# Mutating an antibody Fv against an S24 family peptidase

The target was an S24 family peptidase from Rhodocytophaga.

Target sequence: MKANLIYSDEQVIFITNDTAMMPQLMPGSMLAGQYIETYSWTSQCNGVYAIILDSGLVLIRRIKENELLNKGLLKLHSDNPSHEPQTIMADDIHSMYSIDEILKQAVI

Starting Fv, with VH and VL each numbered sequentially: VH: EVKLVESGGGLVQPGGSRKLSCAASGFTFSDYNMAWVRQAPGKGPEWVAFINWDGSLKYYADTVTGRFTISRENAKNTLYLEMSSLRSEDTAMYYCARDLSRIKLYLGIAYWGQGTSVTVSS VL: DVVMTQTPLSLPVSLGDQASISCRSSQSFEEEYASRIIHWYLQKPGQSPKLLIYKLSNRFSGVPDRFSGSGSGTDFTLKISRVEAEDLGVYFCSQSLFLYQTFGGGTKLEIK

Predicted starting complex, target first:
């Protein structure tokens, strides 16, 4: 997953490159993400998010229950049932964006 | 050299109040998360409160929630802990603590002050 | 809350001995990164704790290479290859959980 930065009131455009959010988001889809302030990380749930790790890896995933505060963990869910949930550590998170809209939906 | 110097401890009666201060030097104070950690005699440390670099996020141990308030004045390089409704189980050495990492929302304590003692006794 | 349990409570040694201190977390971390939340501190008498090992196995600045940390899952170990007089004191393990840390009860390293 790559992020292309276009600053417009802290909005960032993401391009999906994996199958984790299929069938809703095909690889190559363009998404608009809104920056999430760090004090709001623990309240994020029931949505699709771009999570940028310190390694530079970008994950586009769903958060169902946010365990950051209680366990220091963030469980990332995929809409594609063939993808297993992925757990990341709070220490590895660089930034979060909420996905506000699909700008361009890719087709196979 | 990172230096953290606590003050404001002492003897207090149950139900009383205290305000602890921590003077920080040797680093850019506004870049770091800070915490208060206490240690009762003969016991391991117990985390008490967290505050991020700009003070926008605060978090407290269940044992002190509603009674203690962490705050910081970045312009004065000072961390505070306001304690109220003190109980005998609050008796401990209180340490000011600085996080390991700059501007990272994750607590991993690297530096501890010398401590200031709070004794709650009737 | 996550509880850190240290053993032994007291560890008598002779100078030059190897020493091994164990710490167990009540929460298991299965991922490779989960063990990176483990830190070790040394507290000498009358002093505050000092960081020794951070993120499982990294020595903090000024810490000699005779100290090493390791572990996985729930079980973590601090080893001292050759104990020196300056190593005596109480050792604490800890676990970072986002906005807070939990600490063990301590292991006193002392002369036989």
């Amino acid at each position: 997953m790559k992020a292309n930065l276009i600053y417009s009131d802290e909005q960032v455009i993401f391009i999906t490159n994996d199958t984790a959010m299929m069938p809703q988001l095909m690889p190559g889809s363009m998404l608009a993400g809104q920056y999430i302030e760090t004090y709001s990380w623990t309240s994020q749930c029931n949505g699709v998010y771009a999570i940028i790790l310190d390694s530079g890896l970008v994950l586009i995933r769903r958060i169902k229950e946010n365990e950051l505060l209680n366990k220091g963990l963030l469980k990332l869910h995929s809409d594609n049932p063939s993808h297993e949930p992925q757990t990341i550590m709070a220490d590895d998170i660089h930034s979060m964006y909420s996905i506000d809209e699909i700008l361009k939906q890719a087709v196979i | 050299e990172v230096k953290l110097v606590e003050s404001g401890g002492g003897l207090v009666q149950p139900g009383g109040s205290r305000k602890l201060s921590c003077a920080a030097s040797g680093f850019t104070f506004s870049d770091y998360n800070m915490a208060w950690v206490r240690q009762a005699p003969g016991k391991g440390p117990e985390w008490v409160a967290f505050i991020n670099w700009d003070g926008s996020l605060k978090y407290y141990a269940d044992t002190v929630t509603g009674r203690f308030t962490i705050s910081r004045e970045n312009a004065k390089n000072t961390l505070y802990l306001e304690m109220s409704s003190l109980r005998s189980e609050d008796t401990a050495m209180y340490y000011c603590a600085r996080d390991l990492s700059r501007i990272k929302l994750y607590l991993g304590i690297a530096y501890w002050g010398q401590g200031t003692s709070v004794t709650v006794s009737s | 809350d996550v509880v850190m349990t240290q053993t032994p409570l007291s560890l008598p040694v002779s100078l030059g001995d190897q020493a091994s201190i164990s710490c167990r977390s009540s929460q298991s971390f299965e991922e490779e990164y989960a063990s990176r939340i483990i830190h070790w501190y040394l507290q000498k008498p009358g002093q505050s704790p000092k960081l020794l090992i951070y993120k499982l196995s990294n020595r903090f600045s000024g810490v000699p290479d005779r100290f090493s940390g390791s572990g996985s899952g729930t079980d973590f170990t601090l080893k001292i290859s050759r104990v020196e007089a300056e190593d005596l004191g109480v050792y604490f393990c800890s676990q970072s959980l986002f906005l807070y840390q939990t600490f063990g009860g301590g292991t006193k390293l002392e002369i036989k």

Every structure and outcome below came from computation, and none was measured at the bench.

## 1. VL F29L + L97S + F98G

After VL F29L + L97S + F98G, the predicted affinity was higher, and this design became the running best. In CDR-L3, VL F98 had rested against target T42, L68 and A90, whereas glycine only skimmed target residues 68–72. VL 97 remained peripheral, and VL 29 made no lasting contact.

The gains appeared nearby: VL L99 formed a backbone-to-backbone hydrogen bond with target L69, while target N70 gained a hydrogen bond from VH Y59 and packing from VL Y100. VH Y106 lost its contact with target A90. Removing the phenyl ring may have let the loop settle closer, although no mutation was tested alone.

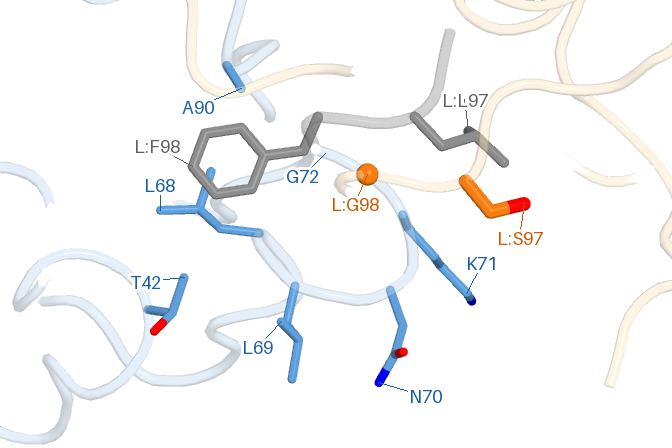
VL F98G and L97S (old side chains gray, new orange) beside target T42, L68–G72 and A90 (blue). Each close-up shows one of several predicted models, with close polar atoms joined by dashes; the text goes by what most predictions agree on, which may be fewer bonds.

## 2. VL Y33E

The VL Y33E variant was predicted to bind far worse and was dropped. The CDR-L1 tyrosine had lain against target L73 and M89; with glutamate, the Fv could not be placed reliably. This nonpolar patch probably suited an aromatic ring much better than a charge.

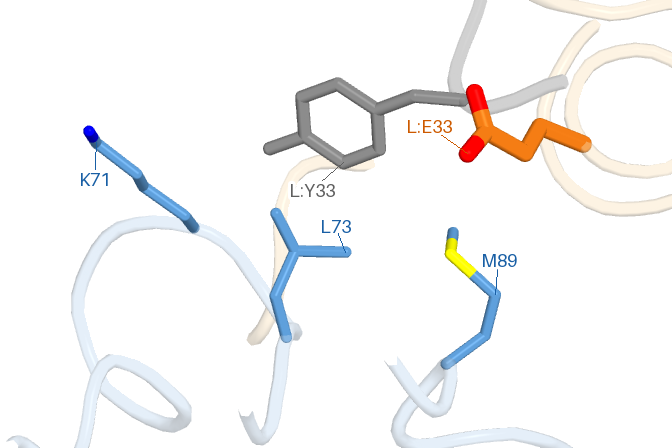
VL Y33E with target K71, L73 and M89.

## 3. VH Y59I + VL R36H + VL Y100Q

For VH Y59I + VL R36H + VL Y100Q, modelled binding was essentially unaltered, and the running best stood. VH I59 still touched target L69 but could not hydrogen-bond to N70, which VL Q100 scarcely reached. VL H36 stayed against target M89 and made a hydrogen bond to D92 in place of the salt bridge. The surviving contacts apparently sufficed.

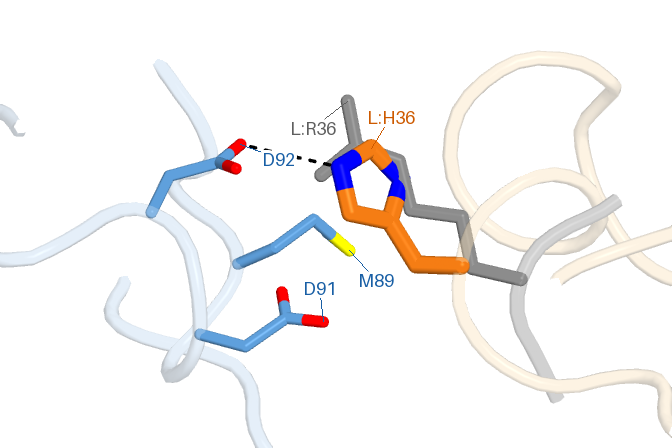
VL R36H with target M89, D91 and D92.

## 4. VH N52L

The result of VH N52L was improved predicted binding, and the mutation was carried forward. In CDR-H2, asparagine had made no lasting contact, whereas leucine packed against target T38 and Y39. VH L105 also gained contact with target L68. A nonpolar side chain of similar size seemed a better match for the methyl group and aromatic ring on this target helix.

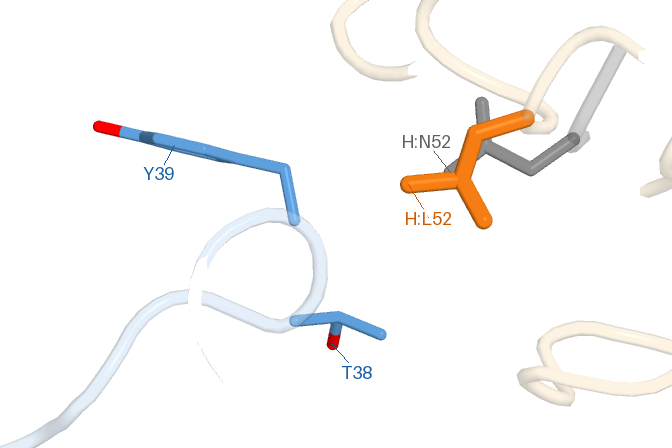
VH N52L with target T38 and Y39.

## 5. VH S56R + L57H + Y59F

The VH S56R + L57H + Y59F variant was computed to engage the target far less strongly than the running best did, and was discarded. VH S56 and L57 had leaned on target Y39, and VH Y59 on target L69 and N70. No dependable binding mode remained. Crowding near target Y39 or loss of the hydroxyl that bonded to N70 could have contributed.

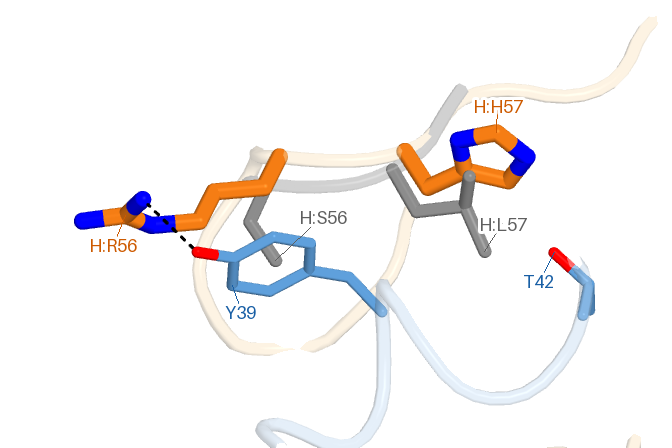
VH S56R and L57H with target Y39 and T42.

## 6. VH L57P

With VH L57P, the expected affinity was much lower, so leucine stayed. It had packed against target Y39, and the proline variant found no well-defined position on the target. Proline restricts the backbone and lacks an amide hydrogen, so it may have distorted CDR-H2 as well as removing a contact.

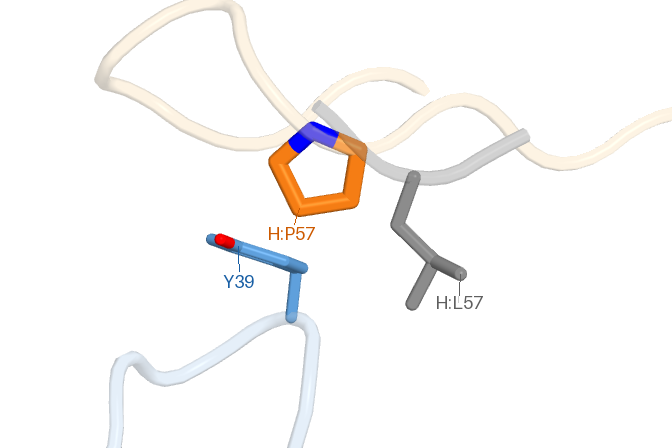
VH L57P with target Y39.

## 7. VL Y33R + G98Y + Y100L

The VL Y33R + G98Y + Y100L design bound far worse in the prediction and was set aside. VL Y33 had covered target L73, T87 and M89, VL G98 had brushed target residues 68–72, and VL Y100 had met target N70. The variant's placement was too uncertain to assign contacts. A charge at VL 33, as in design 2, and renewed bulk at VL 98 were both plausible causes.

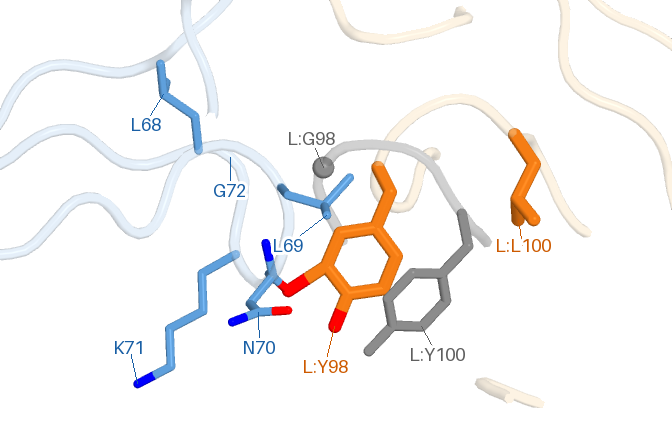
VL G98Y and Y100L with target L68–G72.

## 8. VH G108F

Modelling of VH G108F indicated improved binding, making this the running best. Neither glycine nor phenylalanine at this CDR-H3 position touched the target consistently, but nearby VH Y106 gained packing against target G72, A90 and D91. The benefit was probably indirect, with the new ring supporting a loop shape that presented the tyrosine better.

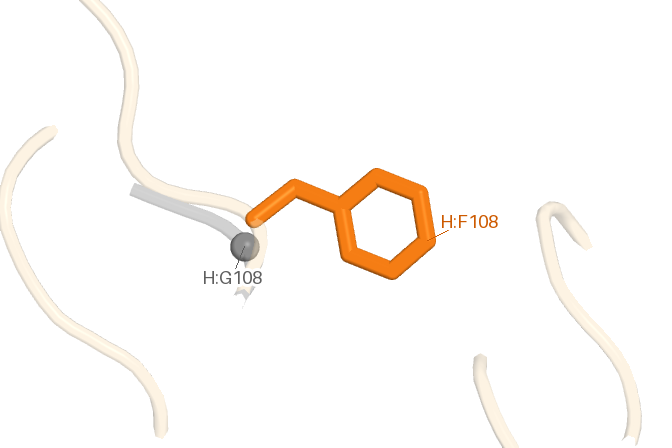
VH G108F, with no target residue near enough to be drawn.

## 9. VH Y59I + VL R36Y + VL K55Y

VH Y59I + VL R36Y + VL K55Y gave much poorer predicted binding and was not retained. VL R36 and K55 had formed salt bridges with target D92 and D91, respectively, and the variant yielded no trustworthy complex. Because VH Y59I had been tolerated within design 3, the likelier cause was removing both positive charges opposite this acidic patch.

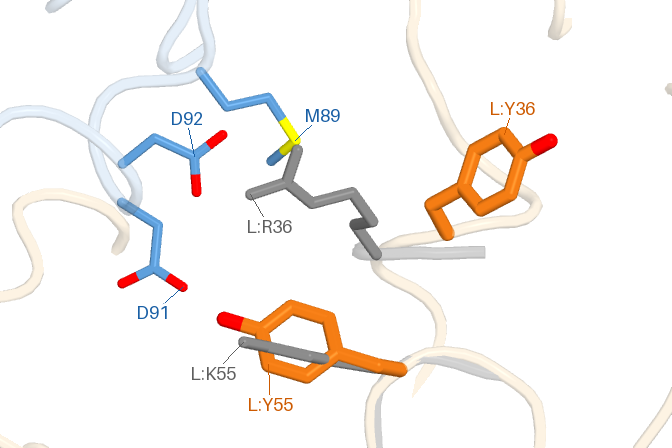
VL R36Y and K55Y, overlaid on the earlier design's pose, with target M89, D91 and D92.

## 10. VL E30D + S97L + G98F

The VL E30D + S97L + G98F variant was predicted to hold the target far more weakly than the running best did, and was rejected. The restored VL F98 contacted target T42, L68, G72 and A90, while VL D30 and L97 made no persistent contact. However, VH Y59 lost its hydrogen bond to target N70, and VH L52 and L105 parted from target Y39 and L68, respectively. This partial reversal of design 1 suggested that the ring's own contacts came at the expense of the wider fit.

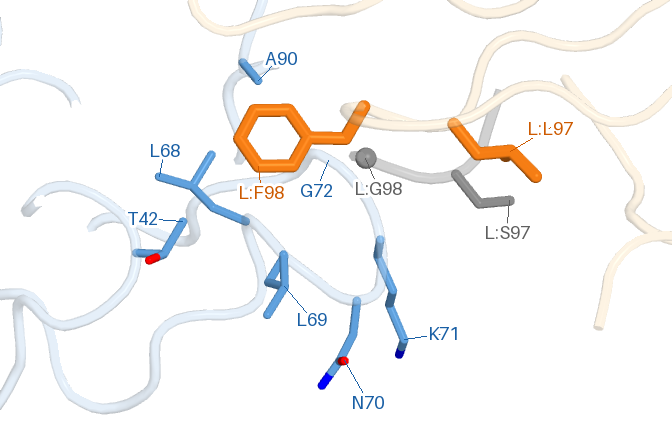
VL G98F and S97L with target T42, L68–G72 and A90.

## 11. VH L105F + VL R36Y + VL Y100K

After VH L105F + VL R36Y + VL Y100K, computed affinity fell sharply, and the running best was unchanged. VH F105 added target T42 to leucine's contacts, and VL Y33 reached target K71. Against that, VL Y36 offered target D92 a hydrogen bond instead of a salt bridge, and VL K100 only grazed target N70. VH K104 also lost its hydrogen bond to the target I93 backbone, and VH Y106 left target D91. The larger ring may have displaced CDR-H3, but its effect was not isolated.

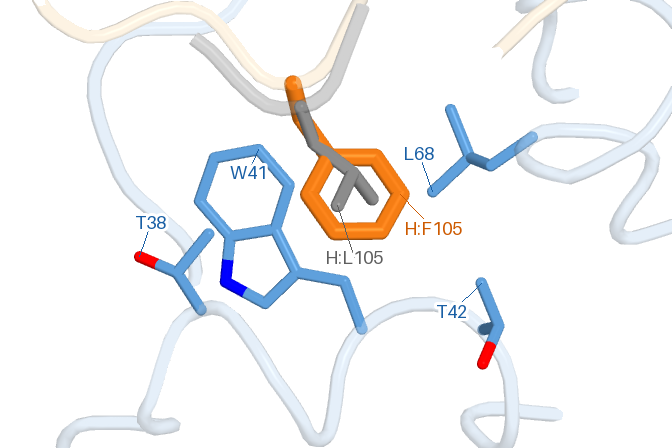
VH L105F with target T38, W41, T42 and L68.

## 12. VH L57F + VH Y59F + VL G98D

The VH L57F + VH Y59F + VL G98D design was expected to bind far worse and was abandoned. Its position on the target was unresolved. VH L57 had by now only lightly touched target Y39, while VH Y59F removed the hydroxyl that bonded to target N70. Aspartate at VL 98 may also have fitted poorly beside target L68 and L69, though the cause remained uncertain.

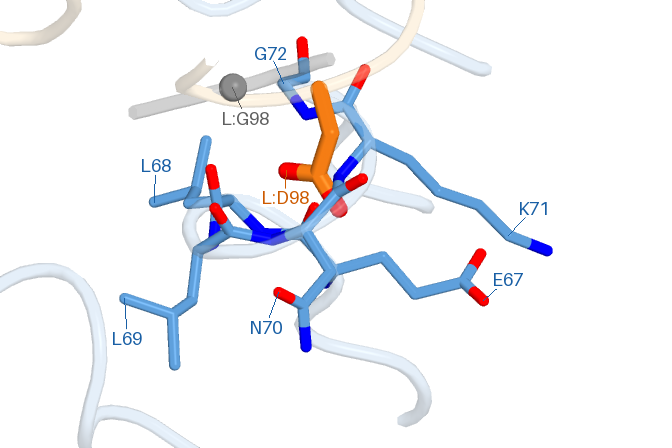
VL G98D, overlaid on the earlier design's pose, with target E67–G72.

## 13. VH S56G + VH I103R + VL E30P

For VH S56G + VH I103R + VL E30P, the prediction was improved binding, and all three mutations were kept. VH G56 touched target Y39 less than serine had, and the other two positions made no stable contact before or after. The contacts did not explain the gain.

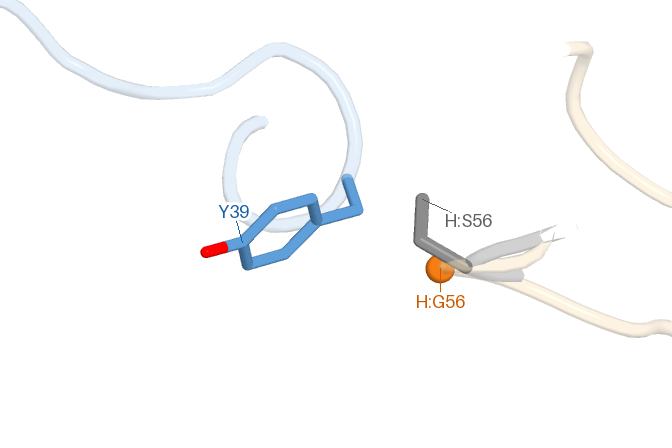
VH S56G with target Y39.

## 14. VL I37L

VL I37L left predicted binding about the same and was not adopted. In CDR-L1, leucine packed against target M89, which isoleucine had only brushed. Closer contact with this already covered methionine evidently added little.

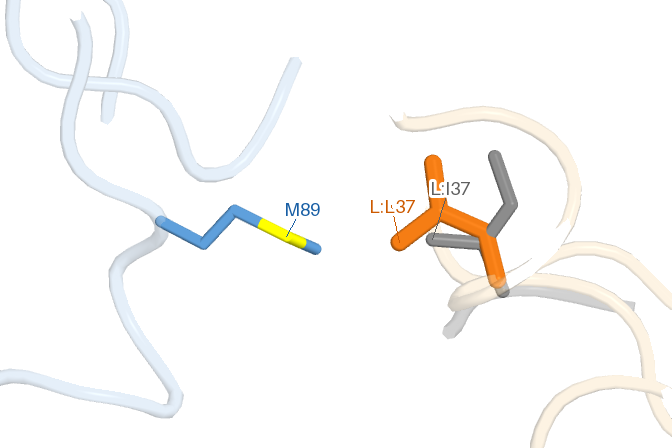
VL I37L with target M89.

## What the predictions favored

Design 13 was the best overall, with predicted binding far better than that of the starting Fv. It carried VH N52L + S56G + I103R + G108F and VL F29L + E30P + L97S + F98G.

Final sequence: VH: EVKLVESGGGLVQPGGSRKLSCAASGFTFSDYNMAWVRQAPGKGPEWVAFILWDGGLKYYADTVTGRFTISRENAKNTLYLEMSSLRSEDTAMYYCARDLSRRKLYLFIAYWGQGTSVTVSS VL: DVVMTQTPLSLPVSLGDQASISCRSSQSLPEEYASRIIHWYLQKPGQSPKLLIYKLSNRFSGVPDRFSGSGSGTDFTLKISRVEAEDLGVYFCSQSSGLYQTFGGGTKLEIK

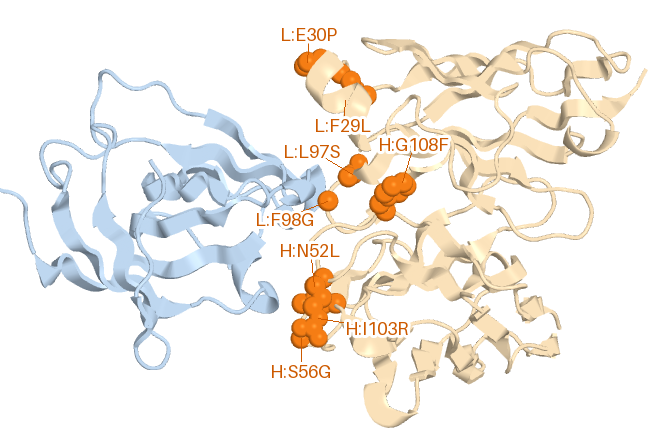
The final complex, with the target pale blue, the binder pale orange and side chains that differ from the start as orange spheres.

The predictions favored nonpolar and aromatic side chains against the target helix bearing T38, Y39 and W41, supplied by VH L52, W53, L57 and L105. Positive charges met the acidic residues: VH K104 paired with target D54, and VL R36 and K55 with the target D91–D92 patch. Aromatic VL Y33 covered target M89, while VH Y106, probably supported by VH F108, covered target G72 and A90. Near target L69 and N70, small residues at VL 97 and 98 appeared to leave room for hydrogen bonds from VH Y59 and the VL L99 backbone.

The clearest things to avoid were glutamate at VL 33 and proline at VH 57. Combined mutations also argued, less directly, against bulk or charge at VL 98 and against removing both positive charges at VL 36 and 55.